User: The target begins its chain with a methionine, and in the starting model the binder crowds around it. Here are both sequences.
Target, the abasic site processing protein from Verrucomicrobia subdivision 6: MADLRWGLIPSWAKDSKIGVQCINARAETVSEKPSFREAFQKRRCLVPADGFWEWETMGKKKIPWKFARPDGELFCLAGLWESWMSEGEPLETFTIITTSPNELVRSVHDRMPVILAPGEGEIWLEGGGQDLLKPAPNDYLIKAAPQPNQLTEGCFDFMDNVSPI
Starting binder, an 87-residue minibinder: MPRYPRDAARLAVIIQKEDGTYYVRFAVRRPGDPGRIDTFADKRHRRDHPAALELLERVLAWFERHFRGRAGEEARRELREFLRRAR

The predicted pose of the binder on its target:
Amino acid sequence: MADLRWGLIPSWAKDSKIGVQCINARAETVSEKPSFREAFQKRRCLVPADGFWEWETMGKKKIPWKFARPDGELFCLAGLWESWMSEGEPLETFTIITTSPNELVRSVHDRMPVILAPGEGEIWLEGGGQDLLKPAPNDYLIKAAPQPNQLTEGCFDFMDNVSPI
Amino acid sequence: MPRYPRDAARLAVIIQKEDGTYYVRFAVRRPGDPGRIDTFADKRHRRDHPAALELLERVLAWFERHFRGRAGEEARRELREFLRRAR
Repeated sequence: MADLRWGLIPSWAKDSKIGVQCINARAETVSEKPSFREAFQKRRCLVPADGFWEWETMGKKKIPWKFARPDGELFCLAGLWESWMSEGEPLETFTIITTSPNELVRSVHDRMPVILAPGEGEIWLEGGGQDLLKPAPNDYLIKAAPQPNQLTEGCFDFMDNVSPI
Repeated sequence: MPRYPRDAARLAVIIQKEDGTYYVRFAVRRPGDPGRIDTFADKRHRRDHPAALELLERVLAWFERHFRGRAGEEARRELREFLRRAR
């Protein structure tokens, strides 16, 4: 099993530095942005997860919240990937598509990952439409403060980084 | 100063090849990689880490429920072999 690097590097890039701007791809522009449009057409992926973290800014403090299924089951995020050639060696990279928040997530952050419902994962991989790139229903997830022993497992957070091009 | 936990979750990424089959990649963030470095910067990226193995077992079970048939066969085989070696 080989590794994928988070931070998509478009196949046309001259160097790897653009990847820092491409850890997320905004659903609203993903089909049009030069960094993502080829991958949107040709190189889709799925990211199974059991939760994600977002940090609420309250003055100078950041409060972590975990979003997960009520039953603890995995759910699937929509992603894109690329193979970028560095001096004849391929480097595989990926991005996670984000969308506007549902009402649950909006209390914490202004973006959320695109979550695909059961059965939508295969449709996504096979070139399914942009209509999949929407916020999850308000009751799909629950929001919880972290337990002392859960901060480090099964989770990642999303930054609002966007490609300048 | 608050820091994110170093043990951020490892991700399995499912990719479809041009022939319609799936394969699995292990998503990693390395020290010095750009972006949300505080979340993953110092995460040990050993594929055999107990938390990563537990997640991959759940991903395999999830894959078996949702991605049946030939298209998912390579991905399931990769996951089973990795888990067998790591245990």
What else holds the two together?

Reply: Binder residues Val24, Phe26, Leu79 and Phe82 lie against target Met1. Nearby, two binder strands pair with the target through their backbones: Ile14 with target Leu46, and Phe26 with target Ala2 and Leu4. On binder helix 2, Trp62 rests on target Pro48, Leu74 and Cys76. All of this, structures and binding effects alike, is computed and would need experiments to confirm it.

User: Take this binder as the template. Is the Asp33Trp variant worse at binding the target?

Reply: No, it is predicted to be equivalent, so the template stays as it is. Asp33 sits in a binder loop, at the edge of reach of target Arg5, and Trp33 finds no lasting contact at all. The likely reason for the flat result is that neither side chain does much work here. The pose shifts a little: binder Ile14 gains target Leu46, while binder Arg29 loses target Trp6.

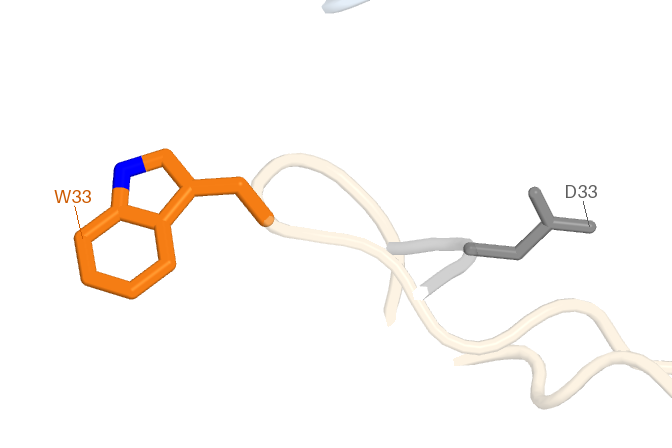
Asp33Trp, old side chain gray and new one orange, with the old binder laid onto the new pose; no target residue is close enough to be drawn, though later views show them in blue. The close-ups each come from a single predicted structure, whose polar contacts are dashed; the text goes by what most predictions agree on, which may be fewer bonds.

User: Would the Asp7Glu variant bind the target less well than the template?

Reply: No, it is expected to bind better, and Glu7 is carried forward. Position 7 is on binder helix 1, and neither acid touches the target steadily. Glutamate keeps the negative charge and is only slightly longer, so the local contacts don't explain the gain. What changes is elsewhere, as the pose shifts: binder Leu11 meets target Gly154, Arg25 meets target Asp3, and Leu55 meets target Glu153.

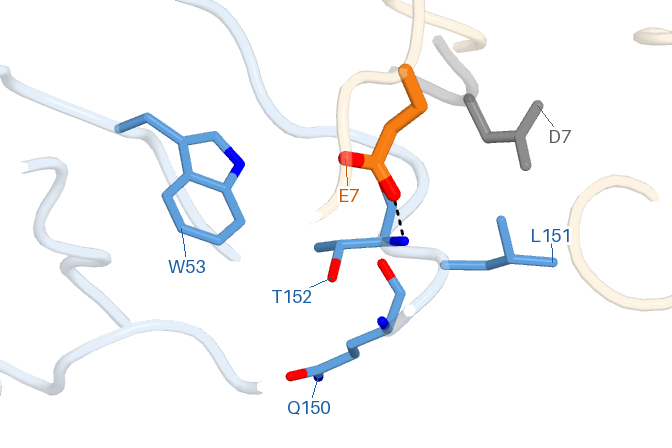
Asp7Glu, with target residues Trp53, Gln150, Leu151 and Thr152.

User: Does Arg10Lys + Ala12Arg + Lys43Ser sacrifice binding strength?

Reply: Yes, a large loss is predicted, and the template keeps Glu7 without these swaps. Lys10 stays positive and settles against target Glu153, which Arg10 only grazed. Ala12, on strand 1, lies at the margin of target Leu46, Val47 and Pro48; Arg12 reaches target Phe94 instead. Position 43 has no steady contact either way. Binder Leu11 also loses target Gly154 and Phe156. A bulky charge among greasy residues at position 12 is a plausible cause, but the round doesn't separate the three swaps.

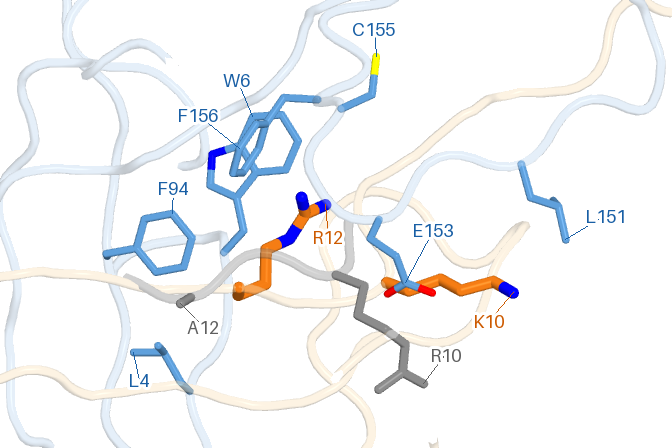
Ala12Arg and Arg10Lys, with target residues Leu4, Trp6, Phe94, Leu151, Glu153, Cys155 and Phe156.

User: Suppose Glu7Asp + Ile14Leu + Lys17Arg were present. Would this binder become a poorer binder of the target?

Reply: Yes, a poorer one, by prediction, so none of the three is kept. Leu14 preserves the backbone hydrogen bonds with target Leu46, but its side chain trades target Pro48 for Leu46. Lys17 lies on target Trp81 and forms a salt bridge with target Glu92; Arg17 holds neither. Position 7 still touches nothing. Since Glu7Asp simply undoes a swap predicted to help, it may account for part of the loss, though the other two could contribute.

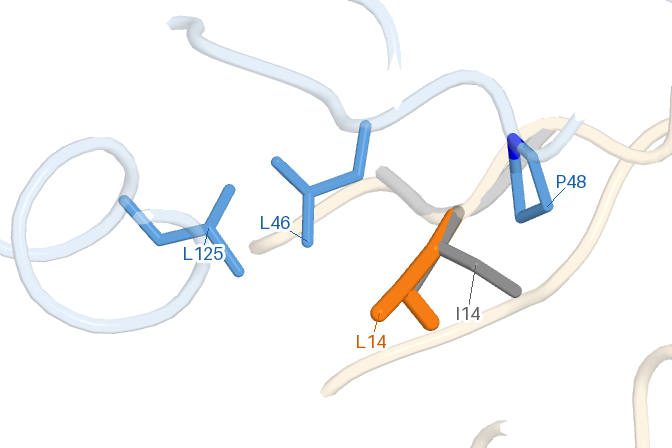
Ile14Leu, with target residues Leu46, Pro48 and Leu125.

User: How does Trp62Tyr alter the way the binder recognises the target?

Reply: Recognition is predicted to be essentially unchanged, and the template keeps Trp62. On helix 2, Trp62 covers target Pro48, Leu74 and Cys76. Tyr62 keeps Leu74 and Cys76 and exchanges Pro48 for target Phe75. Both side chains are aromatic, which probably explains why the smaller ring serves about as well.

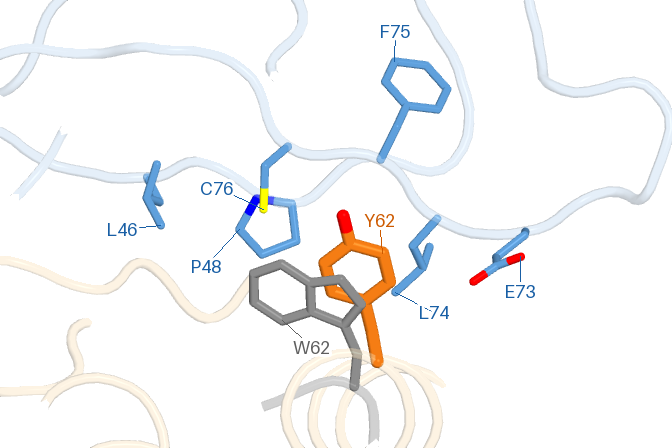
Trp62Tyr, with target residues Leu46, Pro48, Glu73, Leu74, Phe75 and Cys76.

User: How would you describe the impact of Tyr4Leu + Gln16Arg + Arg30Pro on binding?

Reply: Positive, most likely, and all three join Glu7 in the template. In an N-terminal loop, Tyr4 lies on target Trp55 and Pro64; Leu4 moves to target Trp6, Phe94 and Ile96. On strand 1, residue 16 keeps its backbone hydrogen bonds with target Arg44 and Trp81 and its contact with target Leu125, while Arg16 adds a salt bridge with target Glu126. Arg30 crowds target Arg5 with a like charge; Pro30 touches the same residue without one. Better-matched charge is a reasonable explanation, but the credit can't be divided among the swaps. The gain comes even though binder Lys17 loses its salt bridge with target Glu92.

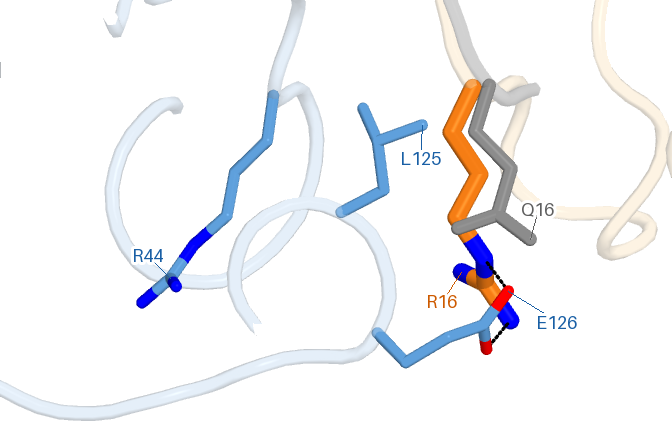
Gln16Arg, with target residues Arg44, Leu125 and Glu126.

User: Is the Phe67Met variant worse at binding the target than this new template?

Reply: No, the two are predicted to be equivalent, and Phe67 stays. From its loop, Phe67 touches target Leu46, Gly121, Glu122 and Leu125. Met67 keeps only Leu46 and Glu122, and elsewhere binder Pro30 lets go of target Arg5. Methionine is also large and hydrophobic, which may be enough to hold the spot.

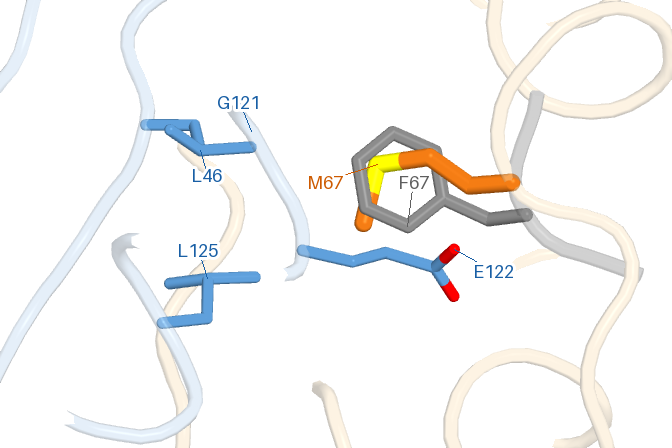
Phe67Met, with target residues Leu46, Gly121, Glu122 and Leu125.

User: The template has changed since Trp62Tyr was last tried. Would that variant now bind the target less well?

Reply: No, about as well, by prediction, and again Trp62 stays. Tyr62 keeps target Leu74 and Cys76 but gives up Pro48. As before, retaining an aromatic ring seems to matter more than its exact size.

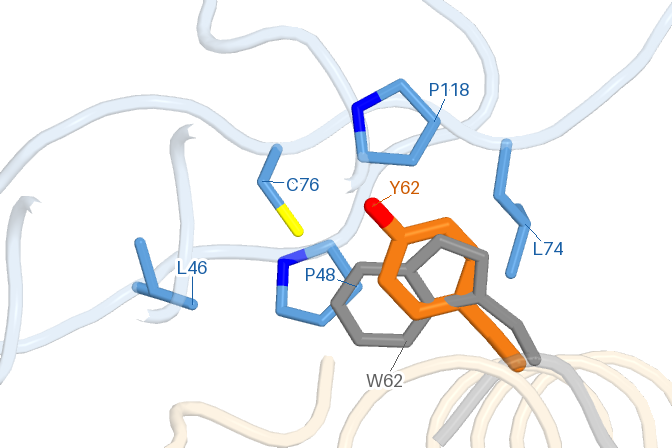
Trp62Tyr on the newer template, with target residues Leu46, Pro48, Leu74, Cys76 and Pro118.

User: Does Ile14Leu + Lys17Arg + Asp33Glu sacrifice binding strength?

Reply: Yes, heavily, according to the prediction, and the template is unchanged. Leu14 keeps its backbone pairing with target Leu46 and adds side-chain contact with target Leu46 and Leu125. Arg17 stays on target Trp81, as Lys17 does, and position 33 remains free of steady contact. The visible damage is next door: binder Arg16 loses its salt bridge with target Glu126, and Tyr22 loses its hydrogen bond to the same residue. Losing that charge pair is a likely cost, but which swap triggers it is unclear.

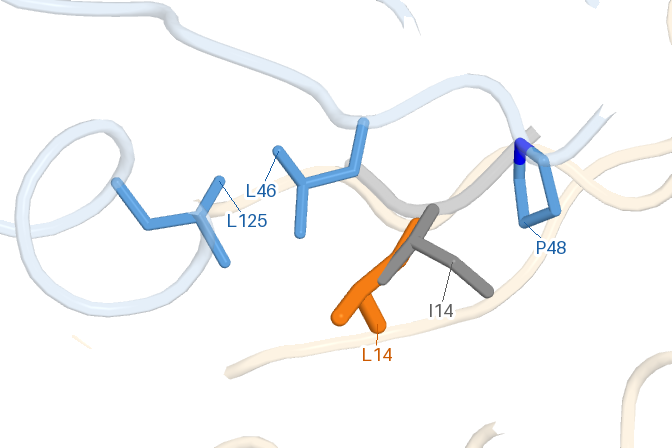
Ile14Leu, with target residues Leu46, Pro48 and Leu125.

User: Suppose Ala12Ile + Lys17Arg + Arg25Ala were present. Would this be a poorer binder?

Reply: Yes, a much poorer one is predicted, so the template stands. Ile12 only skirts target Leu46, Val47 and Pro48, just as Ala12 does. Arg17 loses target Trp81. On strand 2, Arg25 lies along target Ala2, Asp3 and Leu4 and forms a salt bridge with target Glu92; Ala25 barely reaches the first three and can't pair with the fourth. Losing both length and charge at position 25 is the most obvious suspect, though it isn't tested alone.

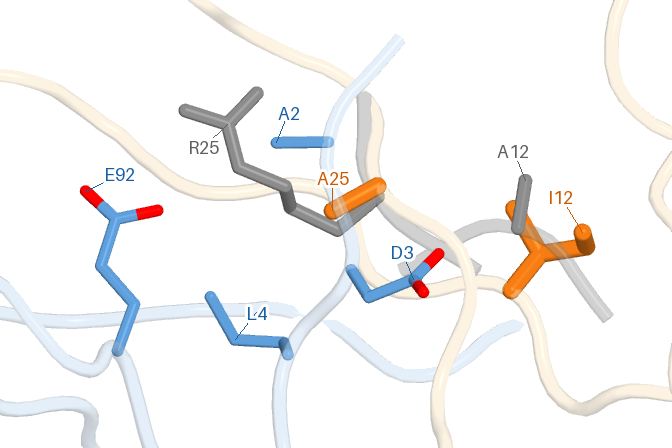
Arg25Ala and Ala12Ile, with target residues Ala2, Asp3, Leu4 and Glu92.

User: How does Val28Phe + Pro30Val + Phe67Arg alter the way the binder recognises the target?

Reply: Recognition is predicted to worsen sharply, and none of these is kept. Phe28 holds on to Val28's contacts with target Asp3 and Arg5 and its backbone hydrogen bonds with target Leu4 and Trp6, and adds side-chain contact with Leu4. Val30 loses target Arg5. Arg67 gains a salt bridge with target Glu122 but gives up target Leu46, Gly121 and Leu125. Putting a charge where a hydrophobic side chain had covered those leucines may be the main fault, although the three swaps arrive together.

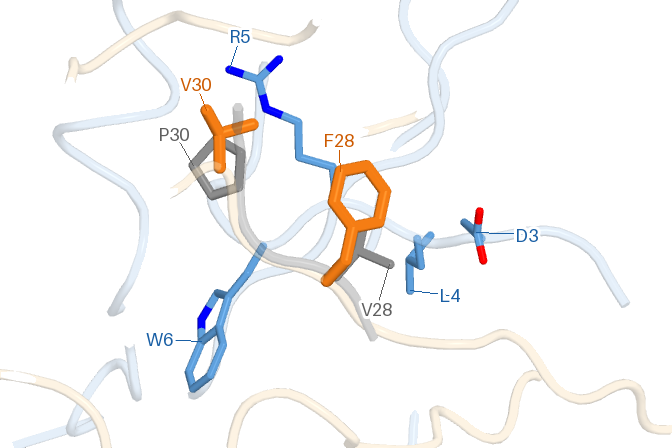
Val28Phe and Pro30Val, with target residues Asp3, Leu4, Arg5 and Trp6.

User: How would you describe the impact of Asp33Glu alone on binding?

Reply: Negligible, most likely, and Asp33 remains in the template. Neither acid has a steady target contact, and the charge is the same, so little should change. This also makes Glu33 an unlikely culprit in the earlier round that paired it with Ile14Leu and Lys17Arg.

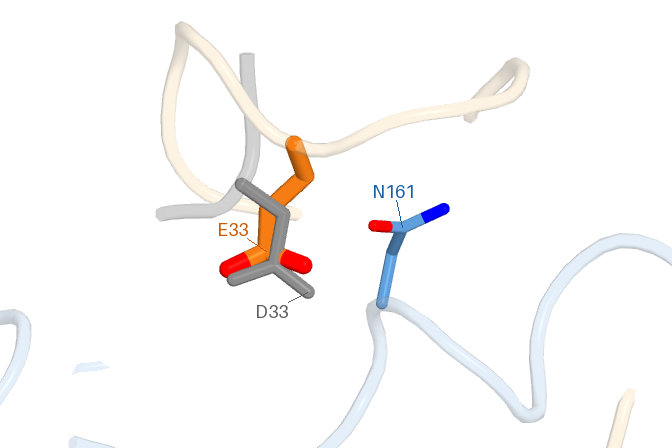
Asp33Glu, with target residue Asn161.

User: Is the Val13Leu + Arg16Met + Leu55Val variant worse at binding the target than the template?

Reply: Yes, far worse by prediction, and the template holds. Val13 touches target Leu4, Cys45, Val47 and Phe94; Leu13 keeps only the last two. Met16 still meets target Leu125 but loses the salt bridge with Glu126 and the backbone hydrogen bonds with target Arg44 and Trp81. Val55 no longer reaches target Asp50. An uncharged side chain facing Glu126 is a likely contributor, not a proven sole cause.

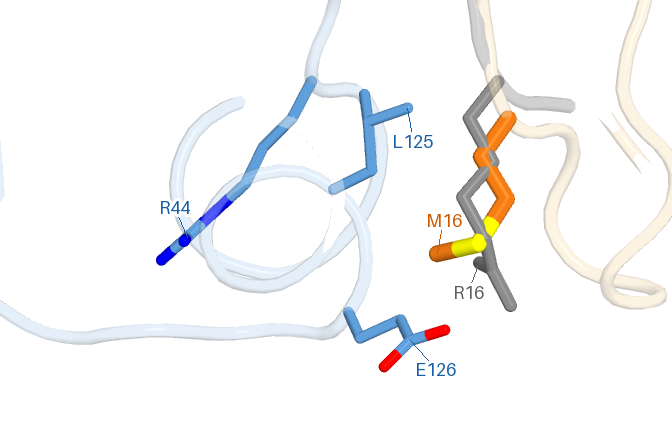
Arg16Met, with target residues Arg44, Leu125 and Glu126.

User: Would the Glu78Lys variant bind the target less well than the template?

Reply: Yes, much less well, it is predicted, and Glu78 stays. With only one swap, the effect belongs to this position. Glu78, on helix 3, lies against target Met1; Lys78 has no steady contact, and binder Phe82 lets go of Met1 too. A chain's first residue normally carries a positive amino group, so a second positive charge nearby may be unwelcome. Farther off, binder Arg16 and Tyr22 both lose target Glu126.

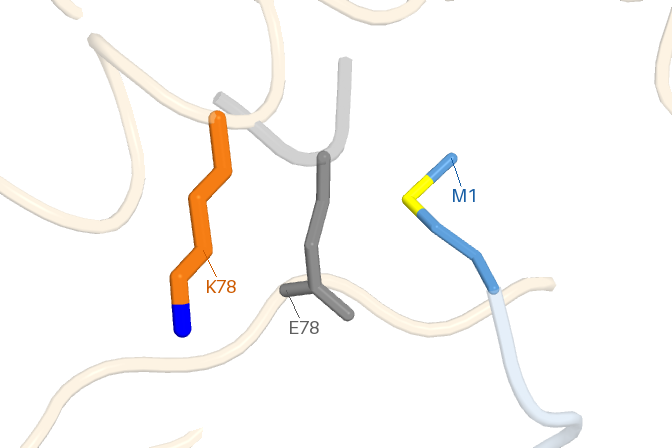
Glu78Lys, with target residue Met1.

User: Does Arg16Lys + Arg25Phe + Phe40Asp sacrifice binding strength?

Reply: Yes, some strength is predicted to be lost, and the template is retained. Lys16 keeps target Leu125 and the salt bridge with Glu126, but the backbone hydrogen bonds with target Arg44 and Trp81 disappear. Phe25 still covers target Ala2 and Leu4, yet loses Asp3 and the salt bridge with Glu92. Position 40 has no steady contact before or after. Phenylalanine's inability to answer Glu92's charge probably hurts, but the round can't isolate it.

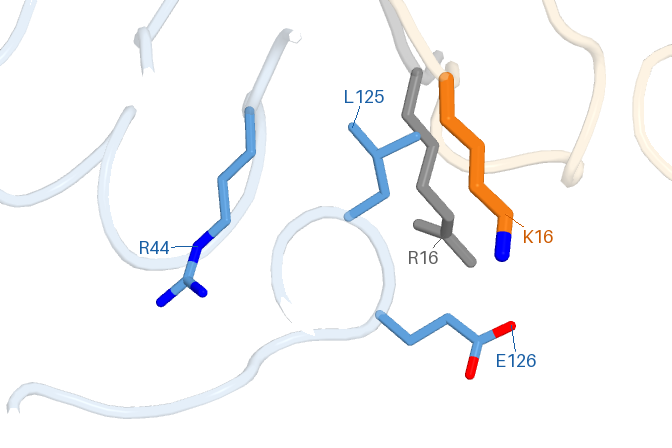
Arg16Lys, with target residues Arg44, Leu125 and Glu126.

User: Which design stands at the end?

Reply: The template carrying Asp7Glu, Tyr4Leu, Gln16Arg and Arg30Pro. It is predicted to bind far better than the starting binder, with a confidently modelled interface.
Final binder: MPRLPREAARLAVIIRKEDGTYYVRFAVRPPGDPGRIDTFADKRHRRDHPAALELLERVLAWFERHFRGRAGEEARRELREFLRRAR

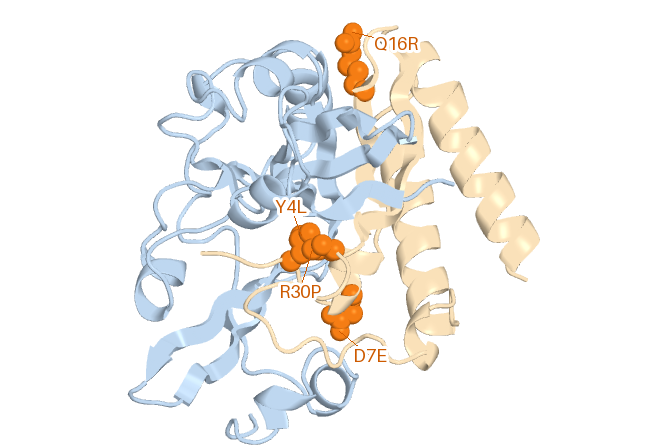
The whole final complex, target pale blue and binder pale orange, with the side chains that differ from the start shown as orange spheres.

User: So what does this target want from a binder?

Reply: The predictions favor a binder strand that pairs with target Arg44 and Leu46, with compact hydrophobic residues at 13, 14 and 15 and a positive one at 16 facing Glu126. Arginine is the best-supported choice there. On the second strand, they favor keeping Arg25, long enough to lie along Ala2 to Leu4 and charged to meet Glu92.

Around that core, position 62 wants an aromatic ring, tryptophan or tyrosine, over Leu74 and Cys76. Position 67 wants a large hydrophobic, phenylalanine or methionine, over Leu46. Leucine at 4 and proline at 30 suit their surroundings, though their benefit is seen only together with Arg16. Glu78 deserves protection beside Met1: its change to lysine is costly on its own.

What to avoid is a positive charge crowding Arg5 or Met1, and, with less certainty, arginine at 12 or 67, or leucine at 14 combined with arginine at 17. Position 33 tolerates change but offers little. Glu7 is worth keeping even though its contacts don't say why.